The target is a NIPSNAP domain-containing protein from Actinomycetes.

Target sequence: MILEIRTYRLKPGTTDDFVRVMREEAVPMLEKAGIRVVDCGSSLVAEEGHEEAYLIRAFASLDEHREQEEAFYASDTWRRGPREGVVSRIESYHSIVIETPEEAAAILRRD

Starting nanobody, numbered sequentially: QVQLVESGGGVVQTGDSLMLSCTVSGHDTDYDIVGWFRQTPRKQREFVAAIIVVDGRTIYGNSVKGRFTVSRDNAKNMVYLRMNSLKPEDTAVYFCAVSYSLSPYVPYASEYSYWGQGTQVTVSS

A model of the two together, with the target as the first chain:
Amino acid sequence: MILEIRTYRLKPGTTDDFVRVMREEAVPMLEKAGIRVVDCGSSLVAEEGHEEAYLIRAFASLDEHREQEEAFYASDTWRRGPREGVVSRIESYHSIVIETPEEAAAILRRD
Amino acid sequence: QVQLVESGGGVVQTGDSLMLSCTVSGHDTDYDIVGWFRQTPRKQREFVAAIIVVDGRTIYGNSVKGRFTVSRDNAKNMVYLRMNSLKPEDTAVYFCAVSYSLSPYVPYASEYSYWGQGTQVTVSS
Repeated sequence: MILEIRTYRLKPGTTDDFVRVMREEAVPMLEKAGIRVVDCGSSLVAEEGHEEAYLIRAFASLDEHREQEEAFYASDTWRRGPREGVVSRIESYHSIVIETPEEAAAILRRD
Repeated sequence: QVQLVESGGGVVQTGDSLMLSCTVSGHDTDYDIVGWFRQTPRKQREFVAAIIVVDGRTIYGNSVKGRFTVSRDNAKNMVYLRMNSLKPEDTAVYFCAVSYSLSPYVPYASEYSYWGQGTQVTVSS
């Protein structure tokens, strides 16, 4: 199983709104598209005073990761929906992609 | 749909500099990544450079790092590739392309939805 760990540095004062749009709009759309969201939220520790958030997603393979994200982010549903509310609040982002056992991803999932 | 037009190609000598331009126009101009690729007749398409729109971060292929610079003019929807210290092995057709994905697969040609028709760069010895 493949786990994508994405972090965001956010524009000042935007964390609460960013996380709200992610949880209430973007995550349901990702899940409806068949993309497994493990968790998202804000960072508990603000390094150097920066506001930060995270998104963790799981995939069966690297090919599935690439194909599902390409299809989702190119979709009109994303581009005409929450994209502006999400992207407009990002200063920068970074992703790492790791291999993980299914059990580890299941333990990380909230609910 | 989006349309991409490359310009600025030509014939130059080893050690010369050249600047390519990519004009992005049409509908759906809310792309997230602009990439430059190049192709020679006997090789698959090679990643050259990219710029991520949201944060301005740039990414370079190993063979061009330190010699090429990608930049973007936000107001004009134009992307540039400045190529310094050109070598004969830089001879290729150069393509610009756009991606709507915030994917870590930036060097992968499959991540790009729309492509220009290409501009020829020839570097003579």

The structures and effects described here are computed by a structural model and have not been verified by measurement.

The first variant combines L102Y and Y105F in the binder's CDR3, and computed binding goes down. Y102 keeps the leucine's backbone hydrogen bond to target R6 and its packing against Y93, and also reaches V87. F105 still rests on target H65 and R66 and adds L62, but without a hydroxyl it cannot hydrogen bond to H65. That loss may matter, although the two effects cannot be separated here. Neither change is kept.

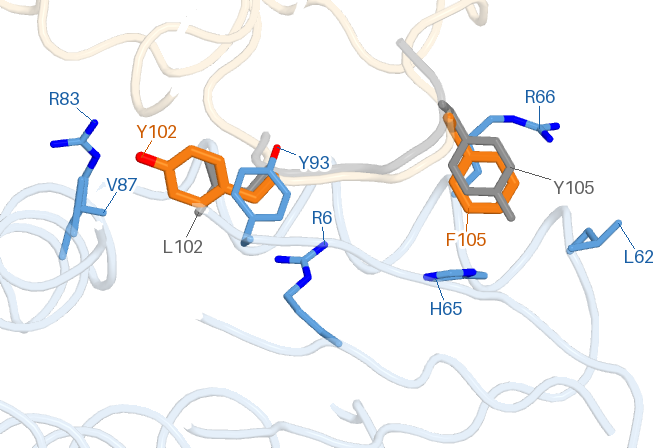
L102Y and Y105F near target R6, H65, R66, V87 and Y93, with old side chains in gray, new ones in orange and target residues in blue. Each close-up shows one of several predicted models, with close polar atoms joined by dashes; the text follows the consensus of the predictions, so the two can differ.

With D55E in CDR2 and Y105E in CDR3, the nanobody is predicted to bind far more weakly. In the parent sequence, D55 lies against target S92, while Y105 covers H65 and R66 and hydrogen bonds to H65. The model cannot place the variant reliably, so its contacts are unknown. Trading a broad ring for a flexible acid is a plausible cause, but the longer side chain at 55 could contribute.

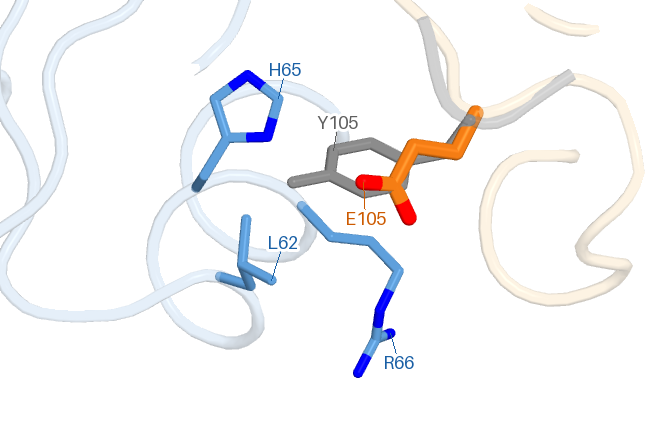
Y105E with target L62, H65 and R66.

V34A, in CDR1, is computed to be favorable. Neither valine nor alanine makes a lasting contact with the target, so the effect appears indirect. Binder S101 now packs against target Y73, and L102 against W78. Meanwhile, binder D28 loses its packing on target R79, and D30 gives up its salt bridge to R79 and comes near the like-charged E84. The smaller side chain may let the loops settle with CDR3 closer in. This variant becomes the parent sequence.

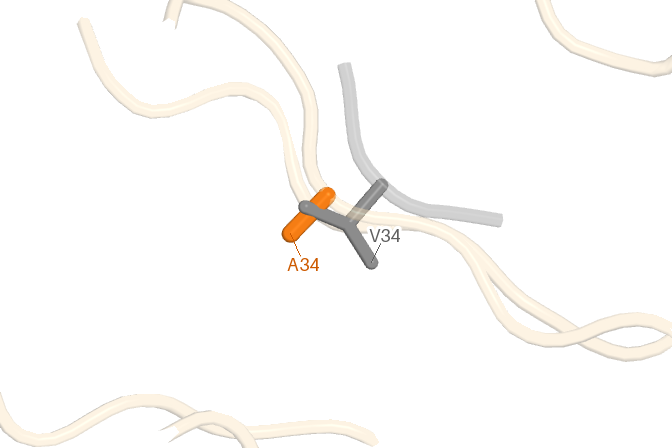
V34A, with no target residue near enough to be drawn.

Y31M, also in CDR1, makes the modelled interaction weaker. The tyrosine only grazes target R83, and the methionine only grazes R79 and R83. The clearer differences are in CDR3, where binder S101 loses target Y73 and L102 loses W78 and V87. The aromatic ring may help support the neighboring loop, and Y31 stays.

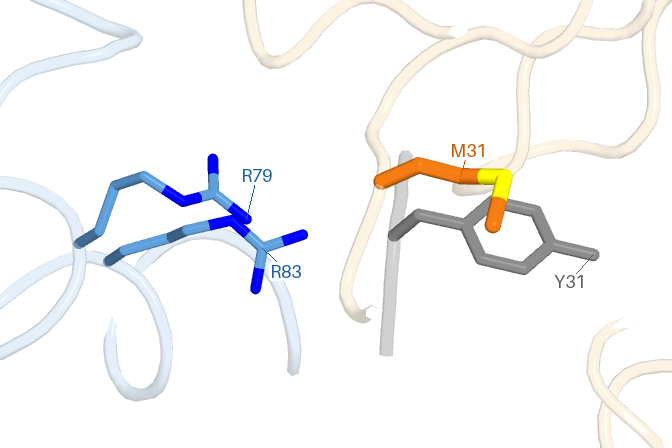
Y31M beside target R79 and R83.

Pairing I52V in CDR2 with Y108W in CDR3 lowers computed binding. Both new residues keep the old partners, with V52 on target Y93 and W108 on R66. Binder D30 gains a backbone hydrogen bond to target R79, and D32 a salt bridge to it, but S101 loses target Y73 and L102 loses W78 and V87. The added polar contacts apparently do not make up for that packing. Which change causes the shift is unclear, and both are dropped.

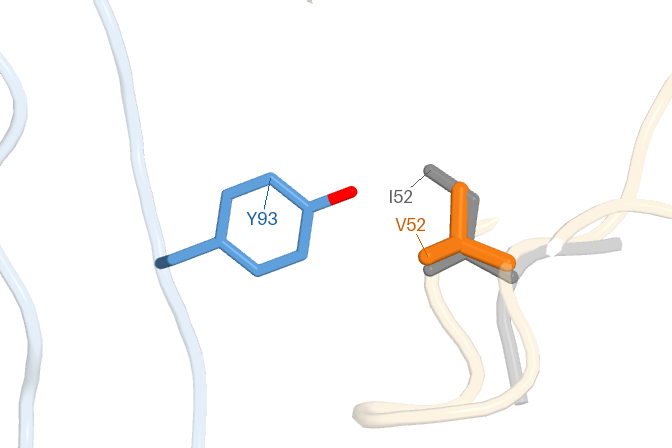
I52V next to target Y93.

V54T in CDR2 together with Y100N in CDR3 is computed to be strongly unfavorable. In the parent sequence, V54 sits against the hydrophobic target residues I90 and Y93, and the Y100 ring lies along R79. The variant has no dependable bound structure. Each change puts a more polar group where nonpolar surface was doing the packing, so either could be responsible.

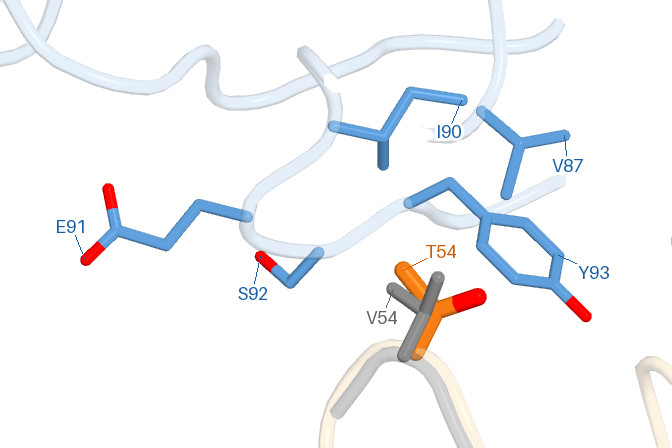
V54T among target V87, I90, E91, S92 and Y93.

When Y105A is made alone in CDR3, computed binding falls sharply. The tyrosine packs against target H65 and R66 in a helix and hydrogen bonds to H65 and the backbone of L62. Alanine has neither the reach nor the hydroxyl for this, and the model finds no convincing way to dock the variant. Y105 therefore looks like an anchor, and its loss could also account for the earlier result with Y105E.

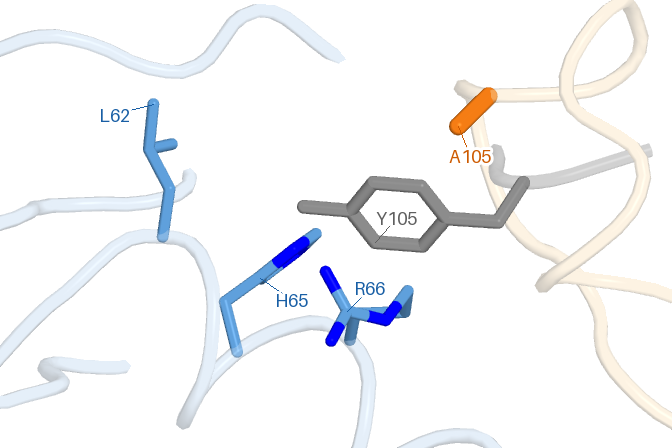
Y105A with target L62, H65 and R66.

The variant carrying S110T and Y114F, both in CDR3, is predicted to bind more weakly. S110 hydrogen bonds to target E70, whereas threonine only brushes R66 and E70. Y114 hydrogen bonds to target R79, whereas phenylalanine makes no consistent contact. Binder S103 also loses its packing on target E69. Both changes are conservative, yet each removes a hydrogen bond, and their shares of the loss are unknown.

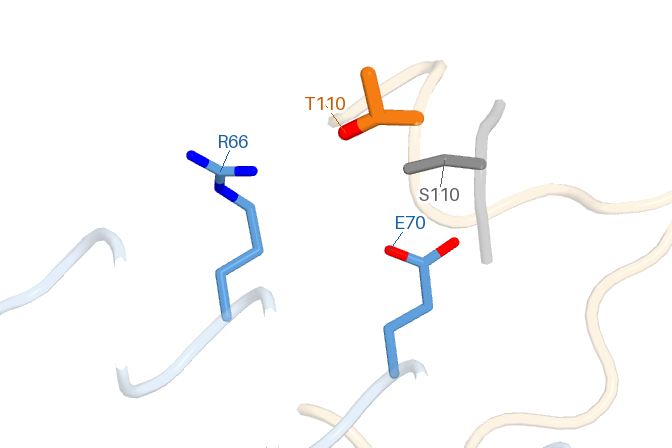
S110T near target R66 and E70.

L102Y, now on its own in CDR3, makes the modelled interaction much weaker. The leucine fits among target Y73, W78, V87 and Y93. Tyrosine keeps the backbone hydrogen bond to target R6 and adds a hydrogen bond to R83, but loses W78. Nearby, binder S101, S103 and Y108 lose their packing on target Y73, E69 and R66, respectively, while D30 and D32 gain polar contacts with R79. The rigid ring seems to fit this hydrophobic pocket poorly and displace the rest of the loop.

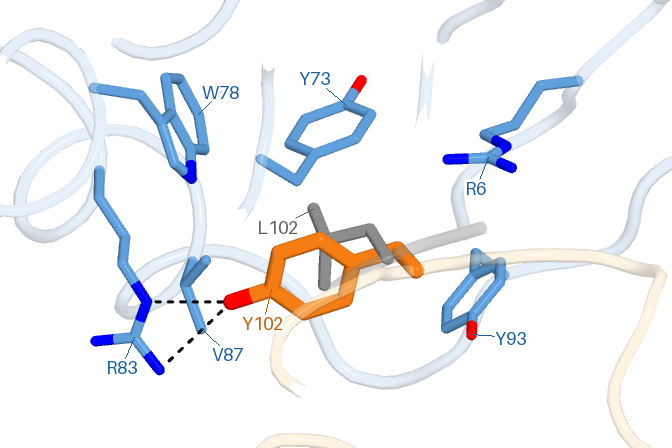
L102Y among target R6, Y73, W78, R83, V87 and Y93.

Computed binding goes down with P104K in CDR3. Proline packs against target H65, while lysine instead reaches V97 and hydrogen bonds to the backbone of S95. The binder's neighboring residues loosen, with L102 losing target W78 and S103 losing E69. Proline restricts the backbone and may hold this stretch in a shape that suits the site, so it is retained.

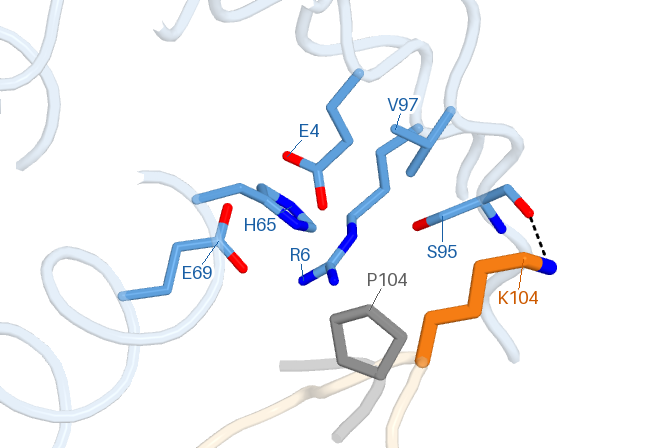
P104K near target E4, R6, H65, E69, S95 and V97.

S110R, in CDR3, is computed to be unfavorable. The serine's hydrogen bond to target E70 disappears, and the arginine ends up close to target R66, where the positive charges probably repel. Binder D30 and D32 gain polar contacts with target R79, but D30 loses its backbone hydrogen bond to R83, S101 loses Y73 and L102 loses W78. The parent sequence stays as it is.

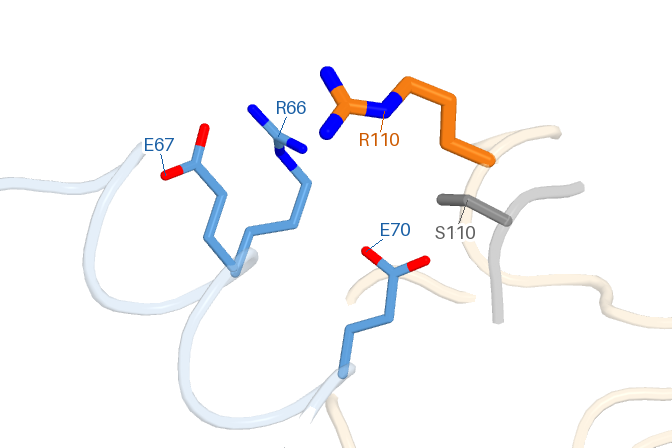
S110R with target R66, E67 and E70.

Combining I52S in CDR2 with S103R in CDR3 gives a variant predicted to bind far more weakly. In the parent sequence, I52 packs against target Y93, and the small S103 sits against E69 and Y73. No reliable complex emerges for the variant. Serine at 52 removes hydrophobic surface and arginine at 103 adds considerable bulk, but this pair alone cannot show which matters.

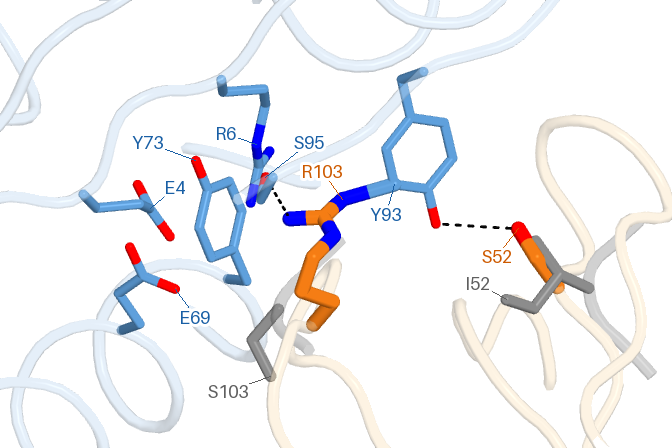
S103R and I52S near target E4, R6, E69, Y73, Y93 and S95.

S103R by itself also sends computed binding steeply down. Again the model cannot settle on a bound arrangement. An arginine might seem a good partner for target E69, but the serine's close fit against E69 and Y73 probably leaves no room for one. This change is enough to explain the preceding result, which leaves the effect of I52S unknown.

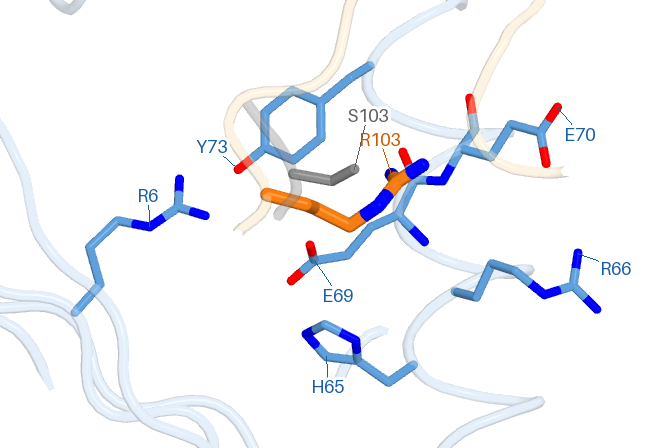
S103R with target R6, H65, R66, E69, E70 and Y73.

With P107R and E111Q, both in CDR3, the modelled interaction gets stronger. Position 107 has no persistent target contact as either proline or arginine. E111 presses against target E70, placing two negative charges together. Glutamine keeps that packing without the charge and hydrogen bonds to the backbone of target R66. Relief of the repulsion is a reasonable explanation, although neither change is tested alone. Both enter the parent sequence.

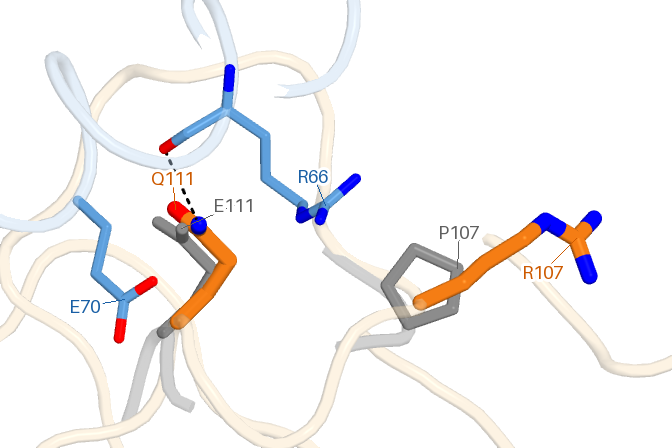
E111Q and P107R, shown with target R66 and E70.

L102V, in CDR3, is computed to be highly unfavorable. Valine keeps the backbone hydrogen bond to target R6 and the packing on Y93, but no longer reaches Y73, W78 or V87. Binder I52 also loses target Y93, and S110 and Q111 lose their contacts with E70. Taken with L102Y, this suggests that the pocket needs leucine's size and shape, with valine too short and tyrosine too bulky.

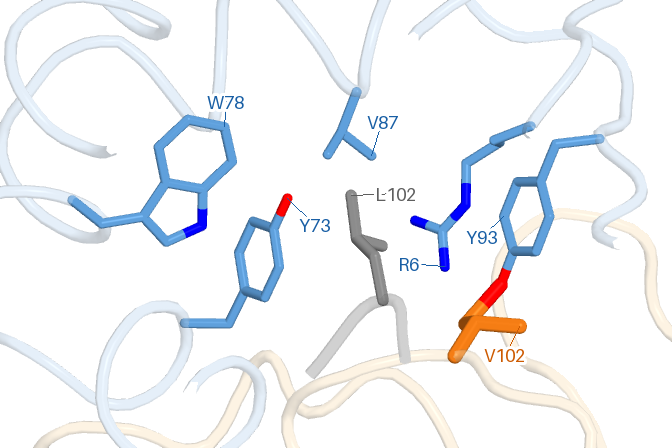
L102V among target R6, Y73, W78, V87 and Y93.

The D55N variant, changed in CDR2, is predicted to bind more weakly. Asparagine lies against target S92 just as aspartate does, but binder R57 loses its hydrogen bond to the backbone of target Y93. The aspartate's charge may help orient R57 toward that strand, although the contacts do not establish this. D55 is kept.

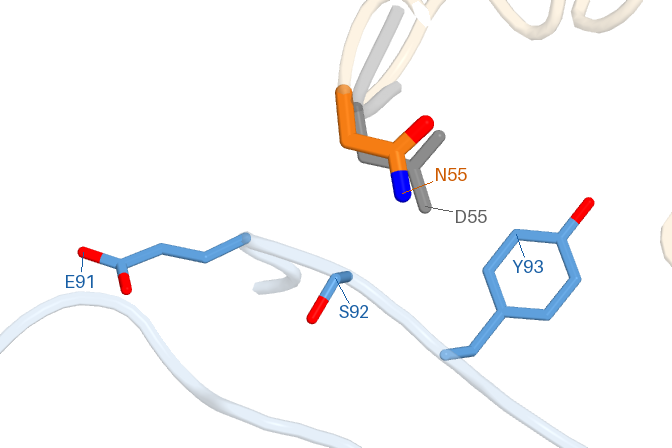
D55N beside target E91, S92 and Y93.

S110D, in CDR3, leaves computed binding about the same. Aspartate trades the hydrogen bond to target E70 for a salt bridge with R66, the residue that arginine at this position appears to repel. Elsewhere, binder D28 and D30 gain packing on target R79 and R83, D30 leaves the like-charged E84 as D28 approaches D76, and L102 loses Y73 and W78. Gains and losses seem to cancel, and the parent sequence keeps its serine.

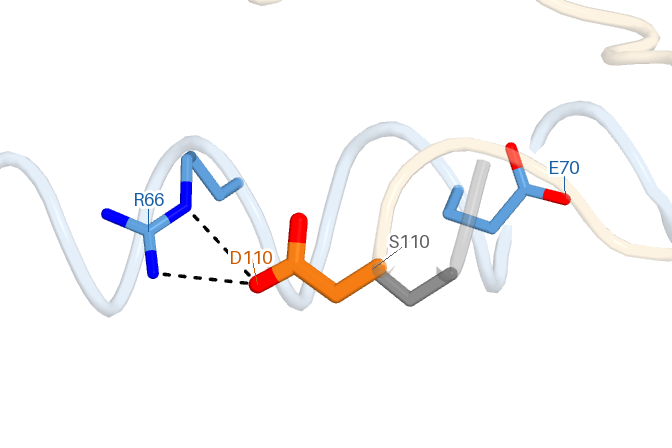
S110D with target R66 and E70.

Computed binding goes up with I33R in CDR1. The isoleucine has no regular contact with the target, and the arginine only skims target Y93, so the contacts do not explain the gain. The change is carried forward.

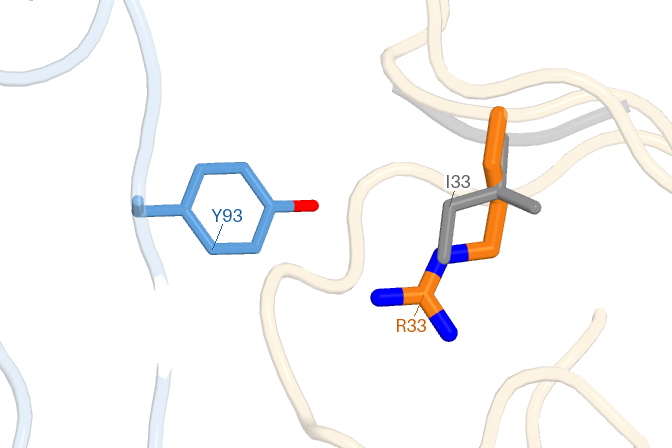
I33R near target Y93.

The best design overall carries I33R, V34A, P107R and E111Q. It is predicted to bind much more tightly than the starting nanobody, and the model is confident in its interface.

Final sequence: QVQLVESGGGVVQTGDSLMLSCTVSGHDTDYDRAGWFRQTPRKQREFVAAIIVVDGRTIYGNSVKGRFTVSRDNAKNMVYLRMNSLKPEDTAVYFCAVSYSLSPYVRYASQYSYWGQGTQVTVSS

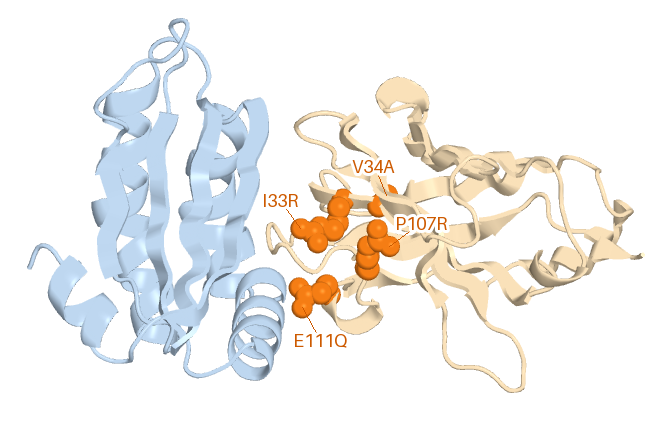
The final complex, with the target in pale blue, the binder in pale orange and side chains that differ from the start as orange spheres.

Against this target, the predictions favor a closely fitted CDR3. They call for leucine at binder position 102, with its side chain among target Y73, W78, V87 and Y93 and its backbone bonded to R6. A small residue at 103 fits against target E69 and Y73, proline at 104 rests on H65, and tyrosine at 105 supplies both packing and a hydrogen bond around H65 and R66. Near target R66 and E70, the favored design has a neutral glutamine at 111 and serine at 110, where aspartate does about as well.

Around this core, binder D28, D30 and D32 pair with target R79 and R83, and Y100 and Y114 lie against R79. In CDR2, hydrophobic I52 and V54 cover target Y93, with V54 also on I90, and aspartate is preferred to asparagine at 55. Residues with little direct contact also count, as the model favors tyrosine at 31, arginine at 33 and alanine at 34.

The predictions argue against resizing L102, putting a large residue at 103, removing the ring at 105, replacing P104 with lysine, or placing a positive charge beside target R66. New polar contacts are not expected to help when they come at the cost of the packing around L102.